# Nanobody substitutions against an SH3b domain-containing protein

The target is an SH3b domain-containing protein from Methylobacteriaceae, and the sequence here may be just one domain of it.

Target sequence: MRRVLPLSAATLLLGSGAALAEPEPFRVSGLPSGGSLTIREAPDADAAPVETIPVGRRLLGFGCTKETPSGNTWCRVKFGPAVGWARRRYLSPD

Starting nanobody (VHH) sequence: QVQLVESGGGMVQPGGSLRLSCAASGFTFSSDSMSWVRRAPGKGPEWVSDIRKDGRRIWYADSVKGRFTISRDNAKNTLYLQMNSLKPEDTALYYCARTNYYGRRNEWHWGQGTQVTVSS

The two are predicted to dock like this:
Amino acid sequence: MRRVLPLSAATLLLGSGAALAEPEPFRVSGLPSGGSLTIREAPDADAAPVETIPVGRRLLGFGCTKETPSGNTWCRVKFGPAVGWARRRYLSPD
Amino acid sequence: QVQLVESGGGMVQPGGSLRLSCAASGFTFSSDSMSWVRRAPGKGPEWVSDIRKDGRRIWYADSVKGRFTISRDNAKNTLYLQMNSLKPEDTALYYCARTNYYGRRNEWHWGQGTQVTVSS
């Protein structure tokens, strides 16, 4: 459990940055109980689906853009190995 | 074996420019969407830009829009990122990533990264 800056912080950071920070965690929310969020191949509601994620499940966010066909904000996300795009309105910081 | 090799990183002053390249092998480059992702010191990975396989649909993170340009040359199996008006906050290890659509699973596959340092 001693991985918080425990070793020489400079040495650990020089060894690998990947182990020190993770993508922003989110939880699927803002949908009816039992509902699901569809992540898609592009930041567009008409884009092909990649995966559906039940309300309450966690996923990782990598950043967002408003430069979308609808003008709505979509975020680049990962659920397990699957990557795609999801509407920001259904993502709550976890 | 899928390989992605990033290059073109370096040290520049604020306001400077760099052009990153990503050489791809071991897969059909023209069939996959490609991304640039960066990892700043002490931070998690941040998506920078996406480009579809035909090069026509392109997206940028709001933080880089207007300054960075993604492009691809499918004949050379190479992805590019032109970075202009660089800021200290652009300092990061930059990775190219492919999105593999095989079997209806979209997964990222990563290169080793190329370091960009913007410091006066």
């Amino acid at each position: 459990m001693r991985r918080v800056l425990p070793l020489s912080a400079a040495t650990l950071l020089l060894g690998s940055g990947a182990a020190l920070a993770e993508p922003e965690p989110f939880r699927v929310s803002g949908l009816p109980s039992g509902g699901s969020l569809t992540i898609r191949e592009a930041p567009d509601a008409d884009a092909a689906p990649v995966e559906t994620i039940p309300v309450g499940r966690r996923l990782l966010g990598f950043g967002c853009t408003k430069e979308t066909p609808s003008g709505n904000t979509w975020c680049r996300v990962k659920f397990g190995p699957a990557v795609g795009w999801a509407r920001r309105r259904y993502l709550s910081p976890d | 074996q899928v390989q992605l090799v990033e290059s073109g990183g370096g040290m520049v002053q604020p306001g400077g420019s760099l052009r990153l390249s990503c050489a791809a092998s071991g897969f059909t480059f023209s069939s996959d969407s490609m991304s640039w992702v960066r990892r700043a010191p002490g931070k998690g990975p941040e998506w920078v830009s996406d480009i579809r396989k035909d090069g026509r649909r392109i997206w940028y993170a709001d933080s880089v829009k207007g300054r960075f340009t993604i492009s691809r040359d499918n004949a050379k199996n190479t992805l590019y990122l032109q970075m202009n008006s660089l800021k200290p906050e652009d300092t990061a290890l930059y990775y190219c990533a492919r999105t593999n659509y095989y079997g209806r699973r979209n997964e990222w596959h990563w290169g080793q990264g190329t370091q960009v340092t913007v410091s006066s």

The site on the target combines strand residues, including V50, F62, T65, R76, V83 and W85, with loop residues such as E41, P43 and P81. Numbering runs sequentially along each chain and follows no antibody scheme. All structures and outcomes are computed rather than measured, so real binding may differ.

Each round makes substitutions in the template, meaning the best design so far.

## CDR3 around target V83

Round 1. Were the binder to carry N106L and E107L, how would it fare relative to the starting design?

Prediction: Likely far worse. In the starting CDR3, N106 rests against target V50 and shares a backbone hydrogen bond with target V83, while E107 lies against target P81. The double-leucine variant cannot be placed reliably, so contacts offer no explanation. The starting design remains the template.

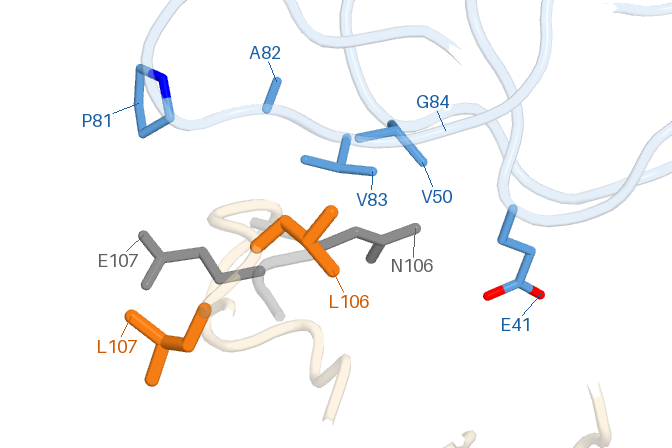
N106L and E107L near target E41, V50, P81 and V83, with old side chains gray, new ones orange and target residues blue. The close-ups each come from a single predicted structure, whose polar contacts are dashed; the text goes by what most predictions agree on, which may be fewer bonds.

Round 2. Which direction does binding move with N100Y and N106L?

Prediction: Sharply upward, as modelled. L106 keeps the backbone bond to target V83 and touches target E41 as well as V50, where a nonpolar side chain plausibly fits better than an amide. Binder Y101 gains a hydrogen bond to target E41, and binder R105 meets target A82. Position 100 has no consistent contact before or after. This round cannot divide the credit, and both substitutions enter the template.

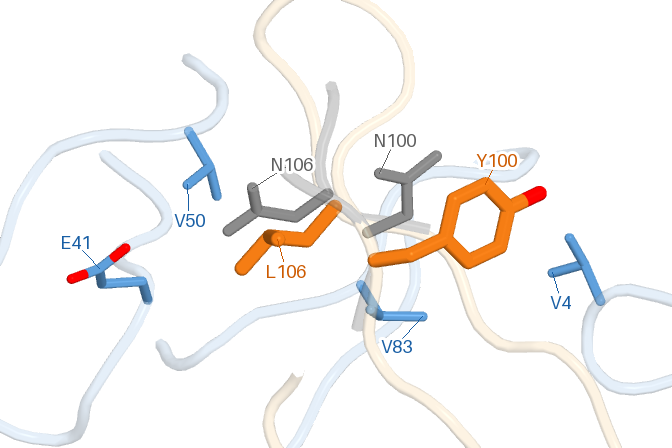
N100Y and N106L, with target E41, V50 and V83.

Round 3. Is the W108Y version a better binder than the template?

Prediction: No, it is expected to be poorer. W108 in CDR3 lies against target F62, R76 and V83. Tyrosine keeps the latter two and hydrogen-bonds to target R76, as binder T99 now does, but it loses F62. The polar gains apparently fail to replace the larger ring's coverage.

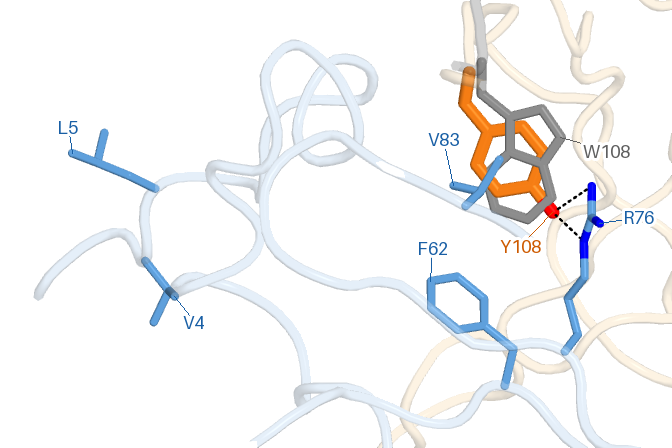
W108Y beside target F62, R76 and V83.

Round 4. Does E107L weaken or strengthen the association with the target?

Prediction: It likely strengthens it, and E107L joins the template. Both side chains rest on target P81, whose nonpolar ring may suit leucine better. Binder R105 leaves that proline and forms a salt bridge with target E51.

This design differs from the round 1 variant only by N100Y. The tyrosine therefore seems important alongside these leucines, perhaps by shaping CDR3, although no direct contact explains it.

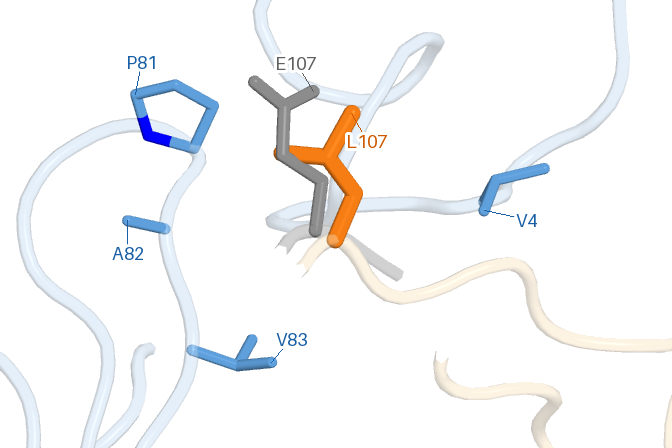
E107L beside target P81, A82 and V83.

## CDR2 and CDR3 across the target strands

Round 5. How would a binder carrying D50A and L107I fare against the template?

Prediction: Likely far worse. D50 in CDR2 forms a salt bridge with target R76 and touches target W85, while L107 covers target P81. The variant has no dependable docked arrangement. Alanine cannot supply the charge pair, which is a plausible cause, but isoleucine's different branching may also matter.

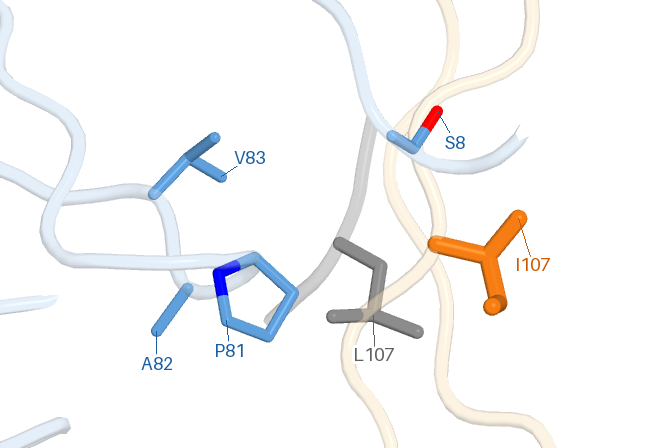
L107I laid onto the earlier design's pose, near target P81, A82 and V83.

Round 6. Which way does L106F move binding?

Prediction: Downward, as computed. Phenylalanine retains leucine's contacts with target E41, V50 and V83, including the backbone bond. Nearby, binder Y101 settles against target E41, while binder R105 loses target A82. The bulkier ring may disturb neighbouring residues, though the contacts give no clear cause.

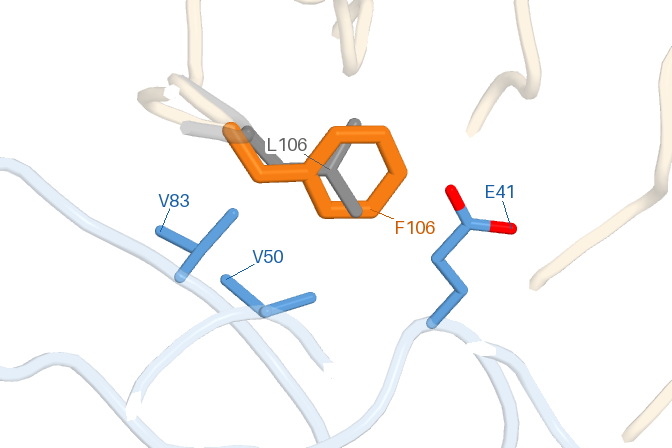
L106F among target E41, V50 and V83.

Round 7. Do L106S and W108L together make a better binder than the template?

Prediction: No, a much poorer one is expected. Where L106 sits against target E41, V50 and V83, serine only grazes the surface. L108 keeps target V83 but gives up tryptophan's contacts with F62 and R76. The binder shifts, and its framework D62 loses a hydrogen bond to target T65. Shrinking both side chains probably removes too much packing.

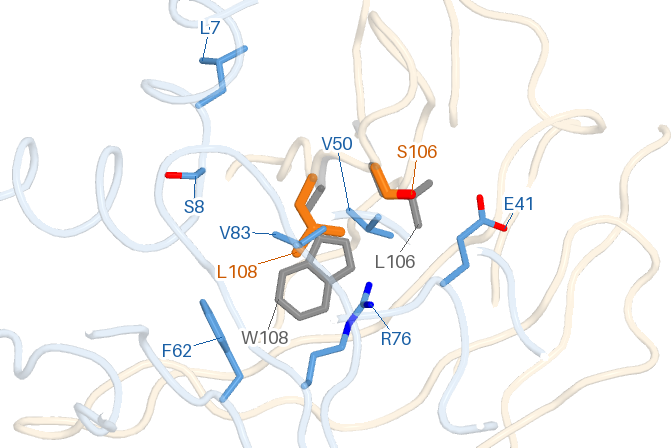
L106S and W108L, with target E41, V50, F62, R76 and V83.

Round 8. Does combining D50E with L106F weaken or strengthen the association?

Prediction: Likely neither, so the template stands. Binder E50 preserves the salt bridge to target R76 but loses target W85. F106 keeps leucine's contacts, and binder W108 gains target K78, while binder R105 loses target E51 and A82. Since L106F alone is unfavorable, the longer acid may compensate, but D50E is not tested by itself.

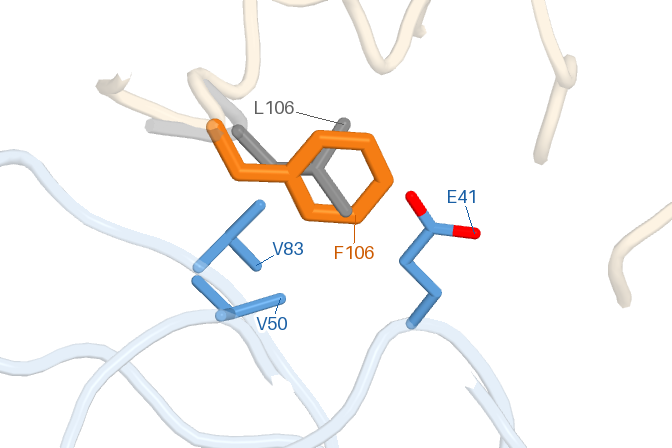
L106F beside target E41, V50 and V83.

Round 9. Were the binder to carry L107K and W108I, how would it compare with the template?

Prediction: Likely far worse. K107 still lies against target P81, as leucine does. I108 holds only target V83, losing F62 and R76, and binder D62 no longer packs against target T65. The missing aromatic surface is a reasonable suspect, although the added positive charge could contribute.

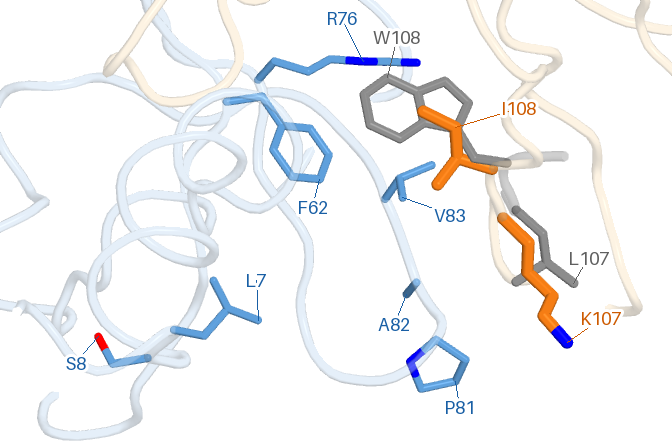
L107K and W108I, with target F62, R76, P81 and V83.

Round 10. Which direction does binding take with W108L alone?

Prediction: Steeply downward in the model. Leucine reaches target V83 but neither F62 nor R76, and a new contact between binder Y101 and target V50 does not make up for it. Hydrophobicity alone seems insufficient here: tryptophan's broad, flat ring can span an aromatic ring, an arginine and a valine at once.

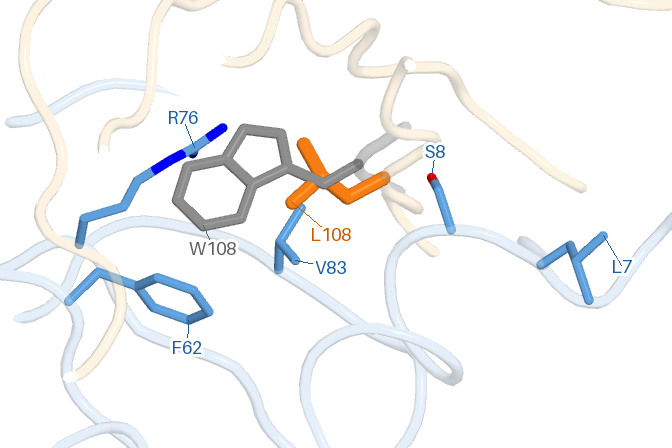
W108L beside target F62, R76 and V83.

Round 11. Is the version with D50W and W59Q a better binder than the template?

Prediction: No, it is likely far poorer. In the template's CDR2, D50 pairs with target R76 and W59 covers target A42 and P43. The variant finds no convincing placement. It exchanges a small acid for a bulky ring and an aromatic surface for a polar amide, and either could be responsible.

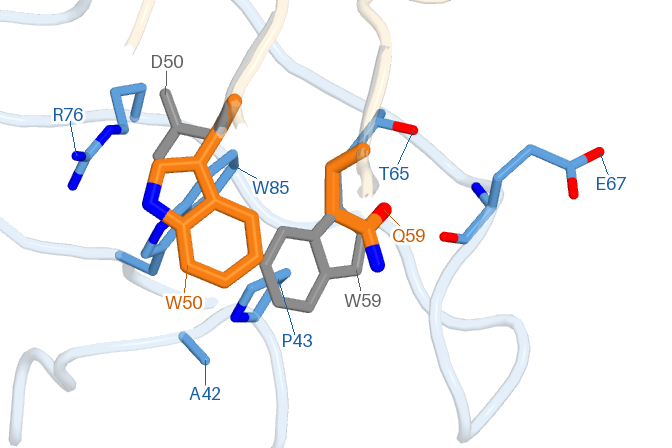
D50W and W59Q laid onto the earlier design's pose, near target A42, P43, R76 and W85.

Round 12. Does L106S alone weaken or strengthen the association?

Prediction: It is expected to weaken it greatly. Serine hydrogen-bonds to the backbone of target V83 but loses leucine's packing against E41, V50 and V83. Binder Y101 also loses its hydrogen bond to target E41, and binder R105 leaves target A82. Leucine's nonpolar bulk seems to support the surrounding loop as well as its own contacts.

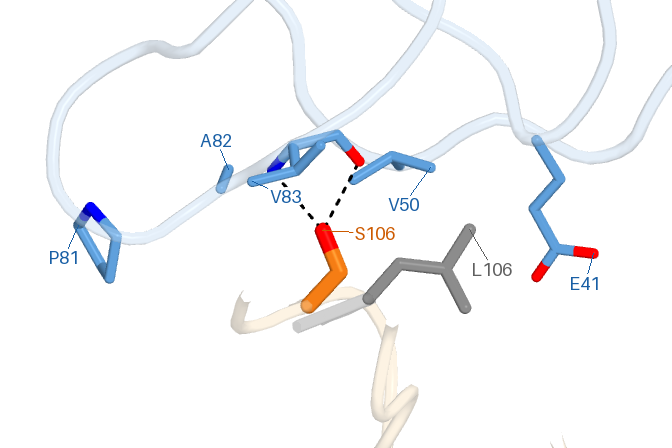
L106S among target E41, V50, A82 and V83.

## Contacts near target E51, P43 and R76

Round 13. How would a binder with R105Y and L106F fare relative to the template?

Prediction: Likely worse. R105 in CDR3 pairs with target E51 and touches target A82, whereas tyrosine makes no lasting contact. F106 retains leucine's partners. Because L106F alone is also worse, the decline cannot be pinned on the lost salt bridge.

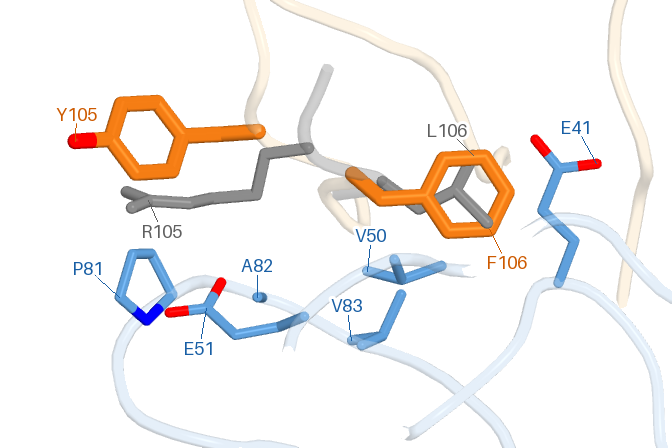
R105Y and L106F, with target E41, V50, E51, A82 and V83.

Round 14. Which way does binding move with R57Y and R105K?

Prediction: Nowhere; computed binding stays about flat, and the template is unchanged. K105 maintains the salt bridge to target E51, as suits another positive side chain, although it loses target A82. Position 57 in CDR2 makes no consistent contact with either side chain, which may explain its apparent tolerance.

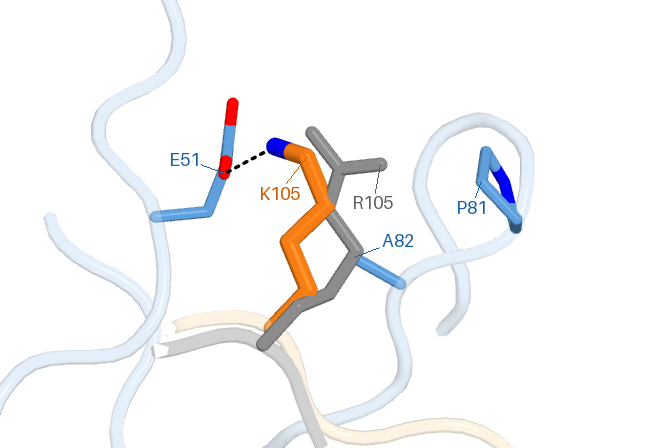
R105K near target E51, P81 and A82.

Round 15. Is the R105D version a better binder than the template?

Prediction: No, it is expected to be far poorer. Aspartate reverses the charge of an arginine that pairs with target E51 and rests on target A82. Repulsion from that glutamate is a plausible explanation, but the variant yields no reliable complex in which to check it.

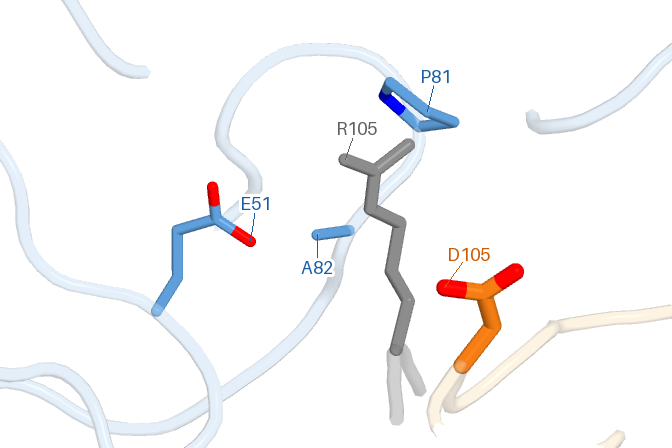
R105D laid onto the earlier design's pose, near target E51, P81 and A82.

Round 16. Do D50Y and W59F weaken or strengthen the association?

Prediction: They likely weaken it greatly. Y50 gives up aspartate's contacts with target R76 and W85 and only brushes target E41. F59 keeps target P43 but trades A42 for P69, and binder R52 loses its salt bridge to target E41. The lost charge pairs may explain the drop, though neither substitution is isolated.

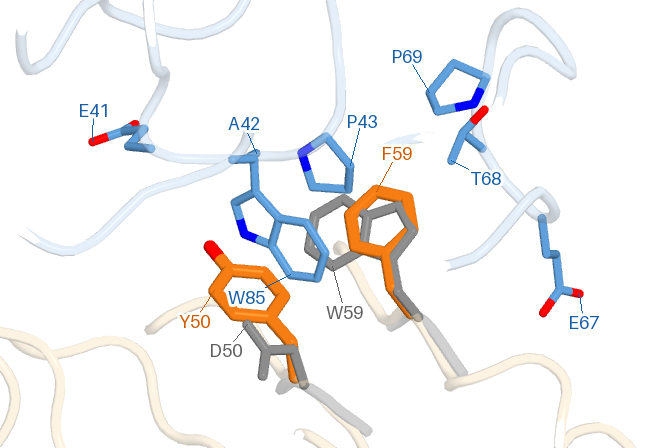
D50Y and W59F, with target E41, A42, P43, P69 and W85.

Round 17. Were the binder to carry D50S and W59K, how would it compare with the template?

Prediction: Likely far worse. No trustworthy binding arrangement emerges. Serine is small but lacks aspartate's charge for target R76, and lysine lacks the flat face that tryptophan offers target A42 and P43. Either loss might unsettle CDR2.

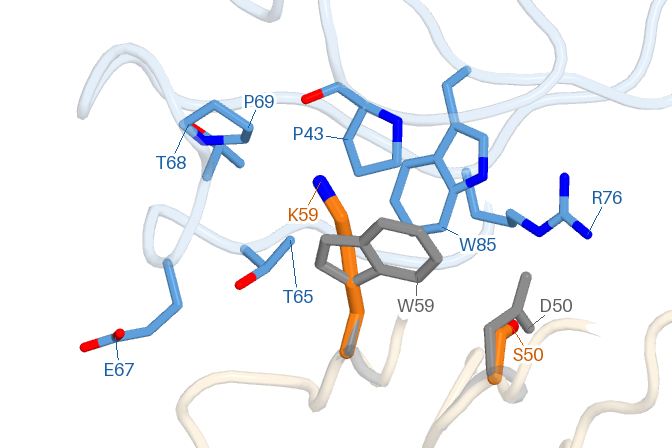
D50S and W59K laid onto the earlier design's pose, near target P43, R76 and W85.

Round 18. Which direction does binding move with W108F?

Prediction: Far downward, as modelled. Phenylalanine keeps target R76 and V83 but loses F62. The binder shifts, its Y101 meets target V50, and its D62 loses packing on target T65 and a hydrogen bond to the backbone of target K66. A single ring seems too small, and tyrosine's milder decline may reflect its hydrogen bond to target R76.

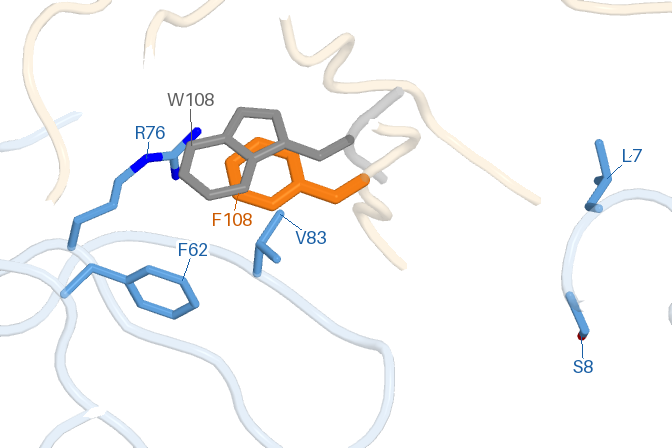
W108F beside target F62, R76 and V83.

Round 19. Does pairing T99V with R105V weaken or strengthen the association?

Prediction: It likely strengthens it, and both substitutions enter the template. V99 loses threonine's hydrogen bond to target R76 and only skims R76 and V83. V105 keeps target A82 but forgoes the salt bridge to target E51. Meanwhile, binder Y101 gains packing against target E41, and binder W108 against target K78. Better CDR3 packing may outweigh the polar losses, but neither valine can be credited alone.

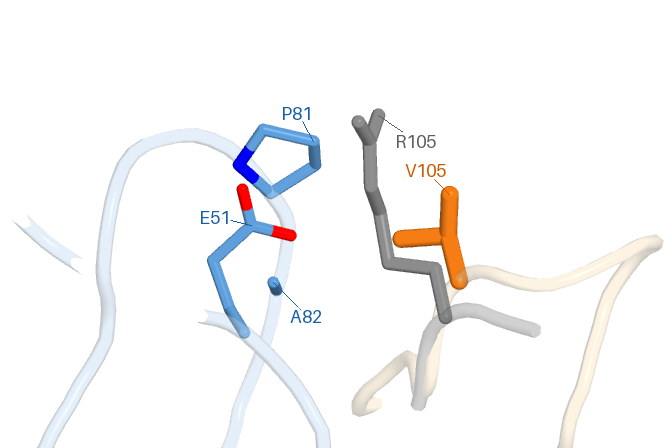
R105V near target E51, P81 and A82.

## The whole interface

The best design carries T99V, N100Y, R105V, N106L and E107L. It is predicted to bind far better than the start, with a confidently modelled interface.

Final sequence: QVQLVESGGGMVQPGGSLRLSCAASGFTFSSDSMSWVRRAPGKGPEWVSDIRKDGRRIWYADSVKGRFTISRDNAKNTLYLQMNSLKPEDTALYYCARVYYYGRVLLWHWGQGTQVTVSS

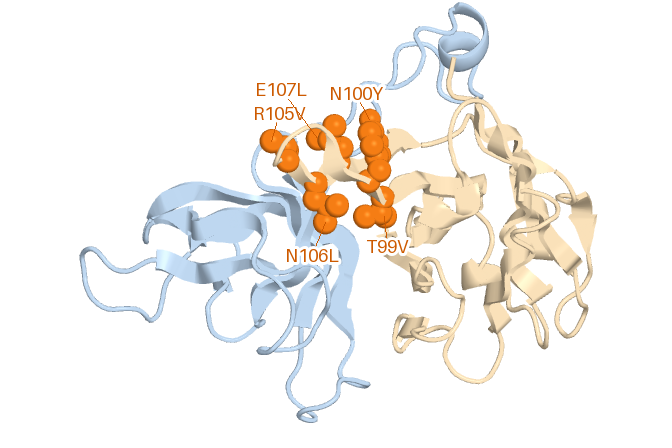
The final complex, with the target pale blue, the binder pale orange and side chains that differ from the start as orange spheres.

In CDR3, the predictions favor tryptophan at 108, spanning target F62, R76 and V83; every smaller replacement tried fares worse. At 106 they favor leucine against target E41, V50 and V83, where phenylalanine seems too bulky and serine much too small and polar. Leucine also suits 107, over target P81, when binder Y100 is present. Position 105 accommodates arginine or lysine, and the best design has valine there together with V99, so positive charge appears optional.

In CDR2, the favored designs keep an acid at 50 facing target R76 and tryptophan at 59 over target A42 and P43, although that evidence comes from paired substitutions. Framework P45, W47, Y60 and D62 contact the region around target F62 and T65 in both the starting and final designs, but are never varied.

The predictions argue against shrinking binder residues 106 or 108, placing an acid at 105 near target E51, and removing the acid at 50.